Engineer: How does this minibinder sit on its target, bacterial 6,7-dimethyl-8-ribityllumazine synthase?

Target sequence: MAKVLQGRPRGEGVRVGIACARFNEFITKELLRGCVDELERHGVLPEAITVAWVPGSWELPLVCERLAASEAIDAVIALGCVIRGATAHFDYVAGEAAKGVAAASARTGKPVIFGVLTTDTIEQAVERAGTKAGNKGRDAAVAALEMVDLLEDLPE

Starting binder: GGEGEEELEEKIYEALLEFAKKHPSLFQSLFYAIFVLPESKFKRQLREILGIEDEEELEFVWEFFEEQKKLSGITKEEAEEYLASQ

Analyst: All structures and binding effects here are computed, not measured. Binder helices 1, 2 and 4 surround target F26, with helix 2 also reaching target I122 and helix 4 lying against the target's R22 to N24 loop. Binder glutamates pair with target R22, K29 and R33.

Engineer: What does L17I+Q68A do?

Analyst: It is predicted to bind much more weakly. Binder L17 in helix 1 rests on target F26, E30 and V126, while Q68 in helix 4 hydrogen-bonds to the backbone of target R22 and N24. Alanine cannot make those bonds, and isoleucine branches closer to the helix. The variant has no reliable placement, and either replacement could be responsible.

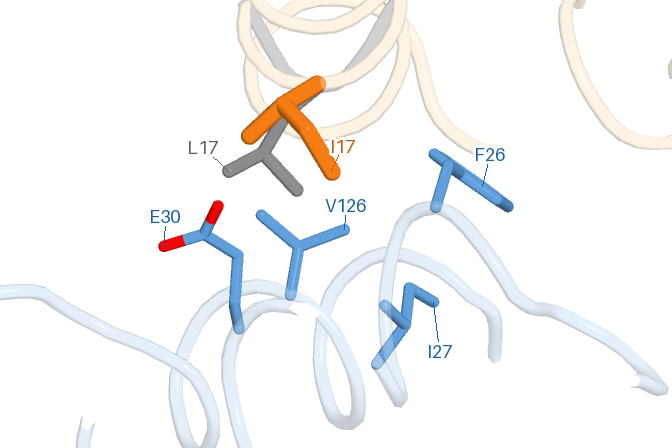
L17I overlaid on the baseline pose near target F26, I27, E30 and V126, with the old side chain gray, the new one orange and target residues blue. Dashes in these pictures mark polar contacts in a single prediction; the text counts only contacts that most of the models share.

Engineer: And L16D+L17M, both in helix 1?

Analyst: The pair is predicted to be strongly deleterious, leaving the pose uncertain. Binder L16 only grazes target F26, but aspartate would put a charge beside that ring. Methionine also swaps L17's compact shape for a flexible chain, so the cause is ambiguous.

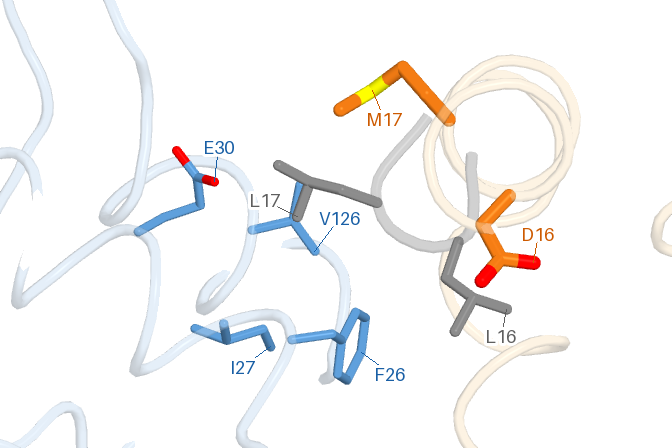
L16D+L17M overlaid on the baseline pose near target F26, I27, E30 and V126.

Engineer: What about L16Y alone?

Analyst: This is predicted to bind far more weakly, with no dependable pose. Leucine's light contact with target F26 hardly explains that. Perhaps the position tolerates neither bulk nor polarity because it helps hold the binder's helices together.

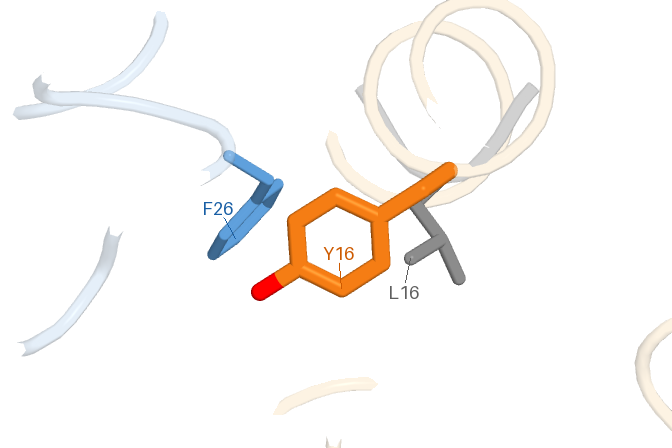
L16Y overlaid on the baseline pose beside target F26.

Engineer: How does Q68Y+L71Y fare in helix 4?

Analyst: It is predicted to be highly deleterious. In the baseline, binder Q68 bonds to the target loop's backbone and L71 nestles against target R22, F23 and P55. The variant finds no convincing position, possibly because the rings crowd that loop.

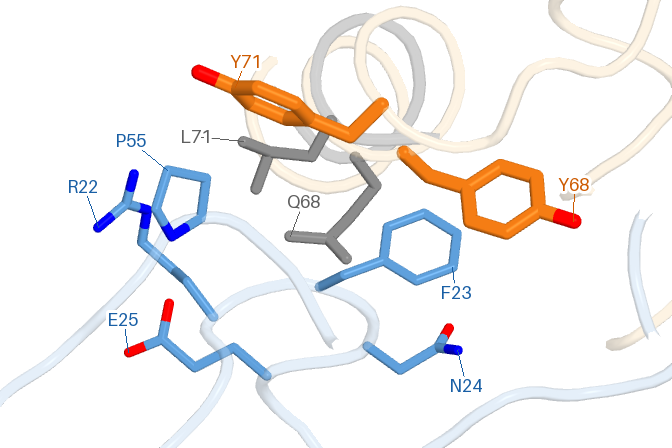
Q68Y+L71Y with target R22, F23, N24, E25 and P55.

Engineer: And F64Y, in the same helix?

Analyst: F64Y is predicted to bind more tightly and becomes the baseline. The ring still lies against target F26, and its new hydroxyl hydrogen-bonds to that residue's backbone. Binder A20 also comes into contact with F26. The likely advantage is a polar anchor added without sacrificing aromatic packing.

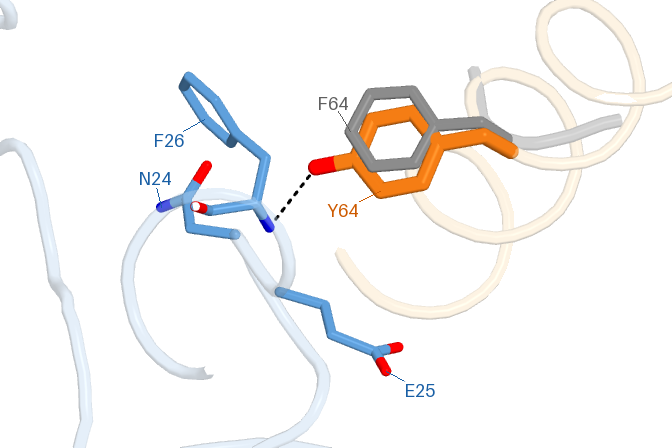
F64Y with target N24, E25 and F26.

Engineer: What happens with Q68Y on that baseline?

Analyst: It is predicted to bind much more weakly, and its placement is unresolved. Glutamine's amide can both donate and accept hydrogen bonds, suiting the backbone of target R22 and N24, and tyrosine probably cannot reproduce that geometry. This replacement could by itself account for the Q68Y+L71Y result.

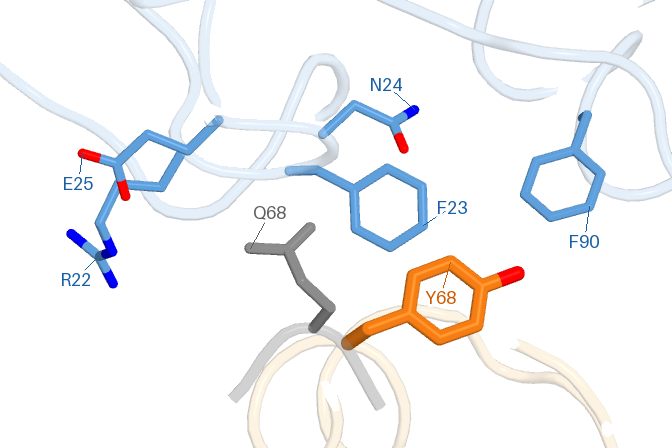
Q68Y with target R22, F23, N24, E25 and F90.

Engineer: What about F27I+L71K?

Analyst: Together they are predicted to be strongly deleterious, with no trustworthy pose. Binder F27 in helix 2 spans target F26 and I122, which isoleucine may be too short to do. Lysine at 71 would bring positive charge to target R22 and a largely nonpolar patch. Their effects cannot be separated.

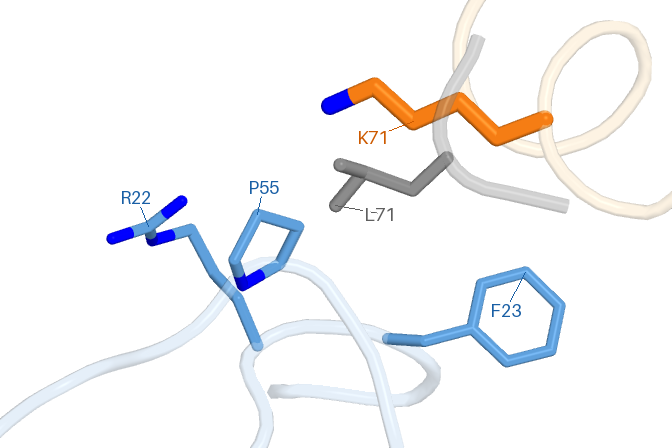
L71K with target R22, F23 and P55.

Engineer: And P24I, early in helix 2?

Analyst: The variant is predicted to bind far more weakly. Isoleucine touches target E123 just as proline does, but binder E10 loses its salt bridges to target K29 and R33, and binder F31 leaves target F23. These distant losses suggest that proline's rigidity helps position the helices.

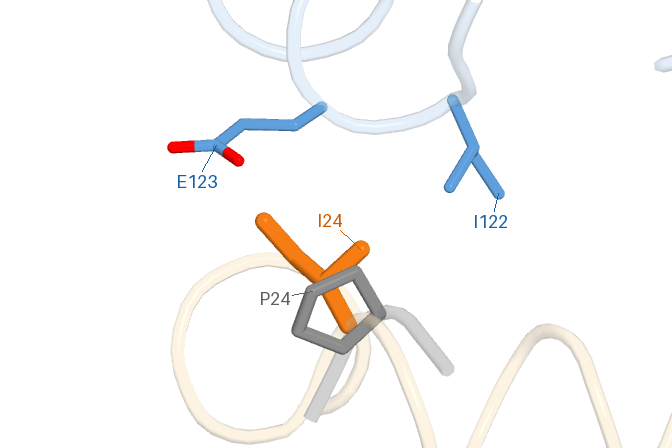
P24I with target I122 and E123.

Engineer: What does E10D+Y64R do?

Analyst: It is predicted to be deleterious. The shorter aspartate in helix 1 keeps target K29 but loses R33. Arginine pairs with target E25, giving up tyrosine's packing and backbone bond at F26. Binder Y13 gains a hydrogen bond to E25, while L16 loses contact with F26. The new polar contacts apparently fail to compensate.

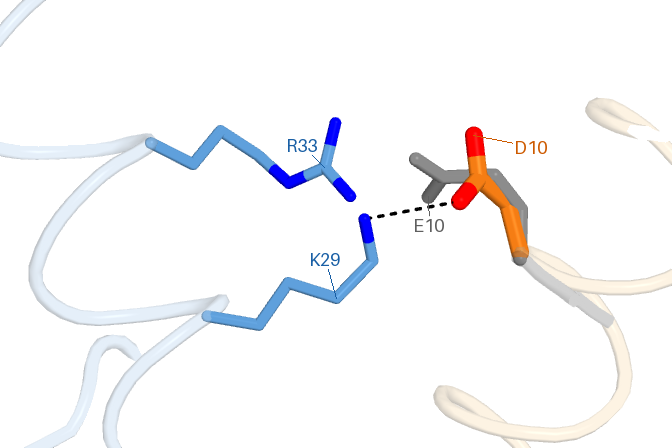
E10D with target K29 and R33.

Engineer: And Y64N alone?

Analyst: Y64N is predicted to bind more weakly. Asparagine keeps no lasting contact with the target. It can form hydrogen bonds, but seems too short to reach the backbone of target F26 or cover its ring.

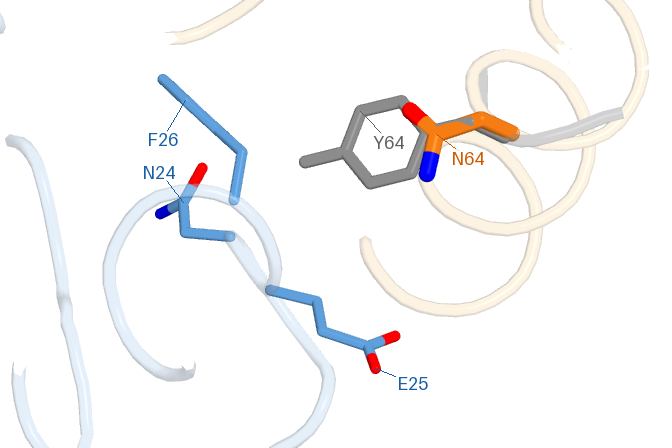
Y64N with target N24, E25 and F26.

Engineer: How about E10R+E67D?

Analyst: That is predicted to be neutral, so the baseline stays. Binder R10 loses the salt bridges to target K29 and R33 and merely brushes R33. In helix 4, D67 retains the pairing with target R22 but sits near the like-charged E25. Binder L17 gains target I27. Either E10's bridges contribute little or the changes offset one another.

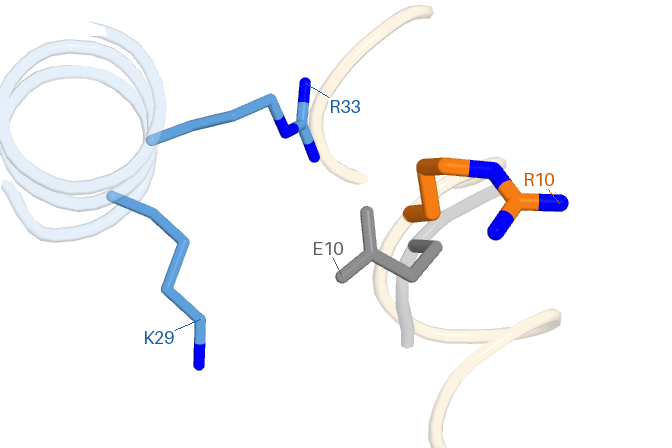
E10R with target K29 and R33.

Engineer: And L16I+Y64I?

Analyst: This variant is predicted to bind more weakly. Binder I16 still meets target F26, but I64 makes no persistent target contact. Binder A20 also loses F26, and S72 loses its backbone hydrogen bond with target H89. Removing tyrosine is a plausible cause, given Y64N, though L16I may contribute.

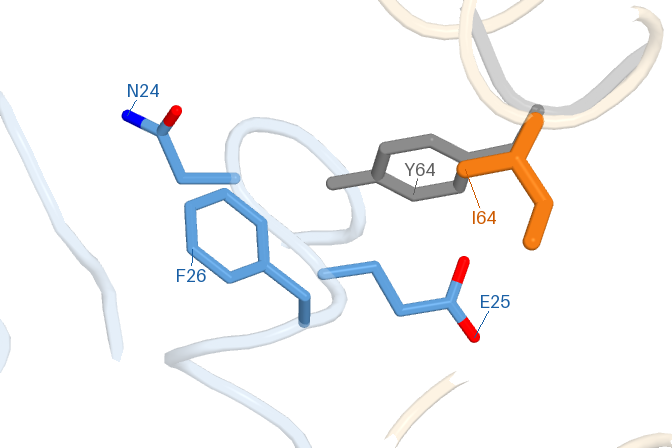
Y64I with target N24, E25 and F26.

Engineer: What comes of E9K+E10R, reversing both charges?

Analyst: It is predicted to be neutral and is not kept. Binder E9 pairs with target K29 while sitting near E25, and lysine swaps that attraction and repulsion. R10 drifts out of contact, but binder E6 picks up K29 and Y64 adds a bond to E25's backbone. This mixed-charge edge seems to accept alternative pairings.

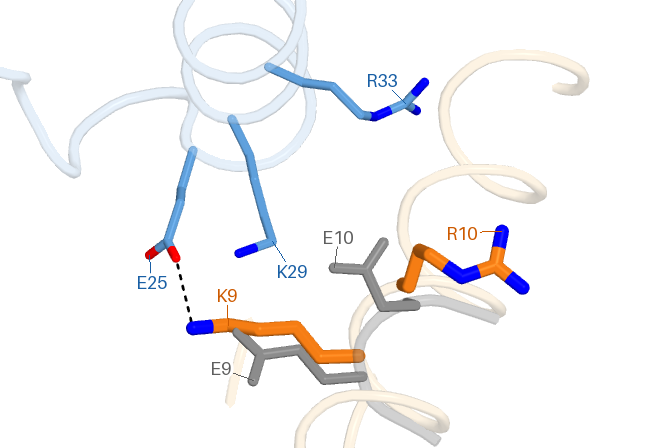
E9K+E10R with target E25, K29 and R33.

Engineer: What about Y13F+F27Y?

Analyst: The pair is predicted to be beneficial and is carried forward. Binder F13 in helix 1 still lies against target E25, F26 and K29, and Y27 still spans F26 and I122. Binder L17 gains target I27, Y64 adds a bond to E25's backbone, and E10 loses K29. The rings may seat the binder better, but neither replacement can be credited alone.

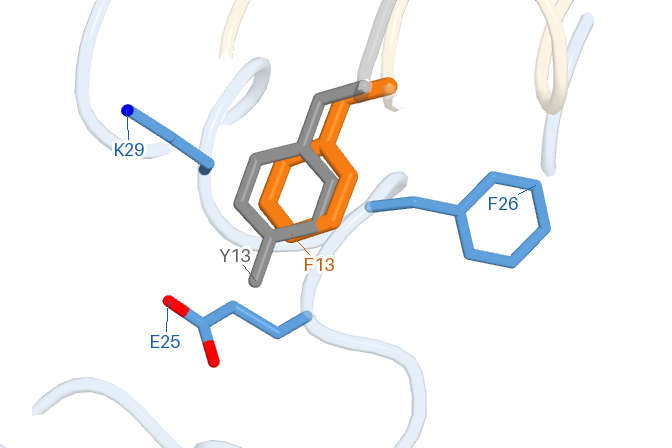
Y13F with target E25, F26 and K29.

Engineer: And E9Y+P24W?

Analyst: It is predicted to bind much more weakly. Binder Y9 trades the salt bridge with target K29 for a hydrogen bond to E25, and W24 reaches target I122 as well as E123. However, binder L16 loses target F26, and L17 loses I27 and E30. As with P24I, removing proline may disturb packing elsewhere, although E9Y could share the responsibility.

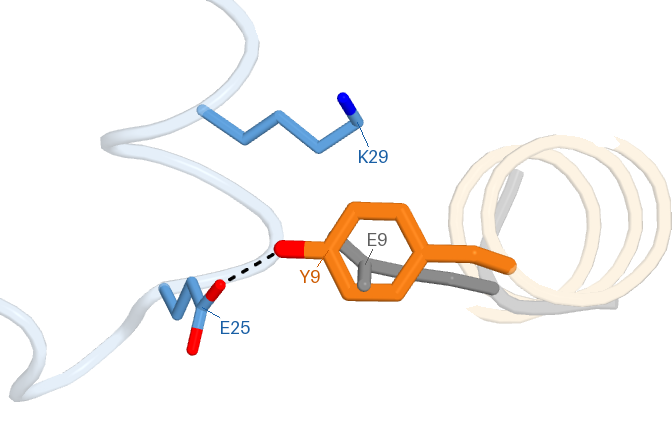
E9Y with target E25 and K29.

Engineer: What does E59R+K70R do in helix 4?

Analyst: It is predicted to bind more tightly and becomes the baseline. Binder position 59 has no stable target contact before or after. K70 has none either, and R70 sits near the like-charged target R22. The contacts do not explain this gain.

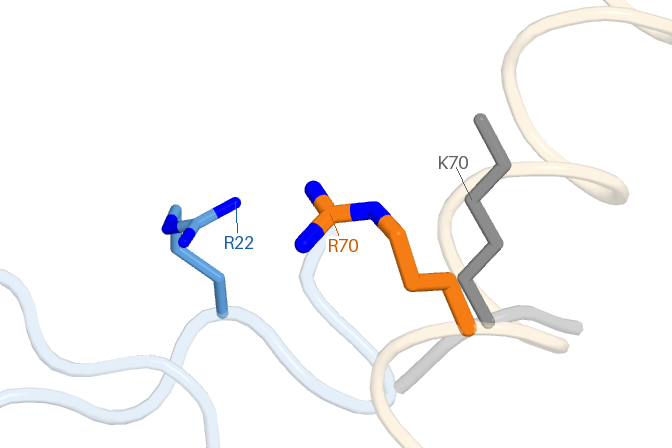
K70R with target R22.

Engineer: Which design comes out best overall?

Analyst: The one carrying Y13F+F27Y+E59R+F64Y+K70R. It is predicted to bind much more tightly than the start, with a confidently modelled interface.

Final binder: GGEGEEELEEKIFEALLEFAKKHPSLYQSLFYAIFVLPESKFKRQLREILGIEDEEELRFVWEYFEEQKRLSGITKEEAEEYLASQ

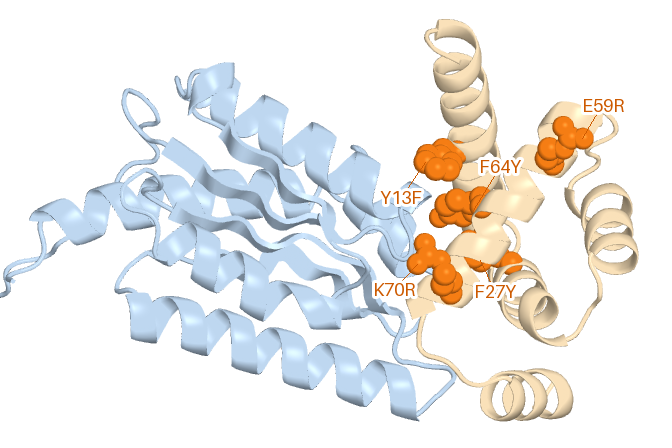
The final complex, with the target pale blue, the binder pale orange and side chains that differ from the start as orange spheres.

Engineer: So what does this target want from a binder?

Analyst: The predictions favor enclosing target F26 with aromatics at binder positions 13, 27 and 64, supported by leucines at 16 and 17. The clearest preference is tyrosine at 64, which combines ring packing with hydrogen bonds to the target backbone. At the target's R22 to N24 loop, they favor keeping binder Q68 for its amide and probably L71 for nonpolar contact, though 71 is never varied alone. Proline is preferred at 24, while charges at 9 and 10 look negotiable. The arginines at 59 and 70 are favored as a pair, for unclear reasons.

The changes to avoid are tyrosine at 16 or 68, replacing P24, and giving up the ring at 64. In these predictions, extra contacts at the edge do not make up for lost packing around target F26.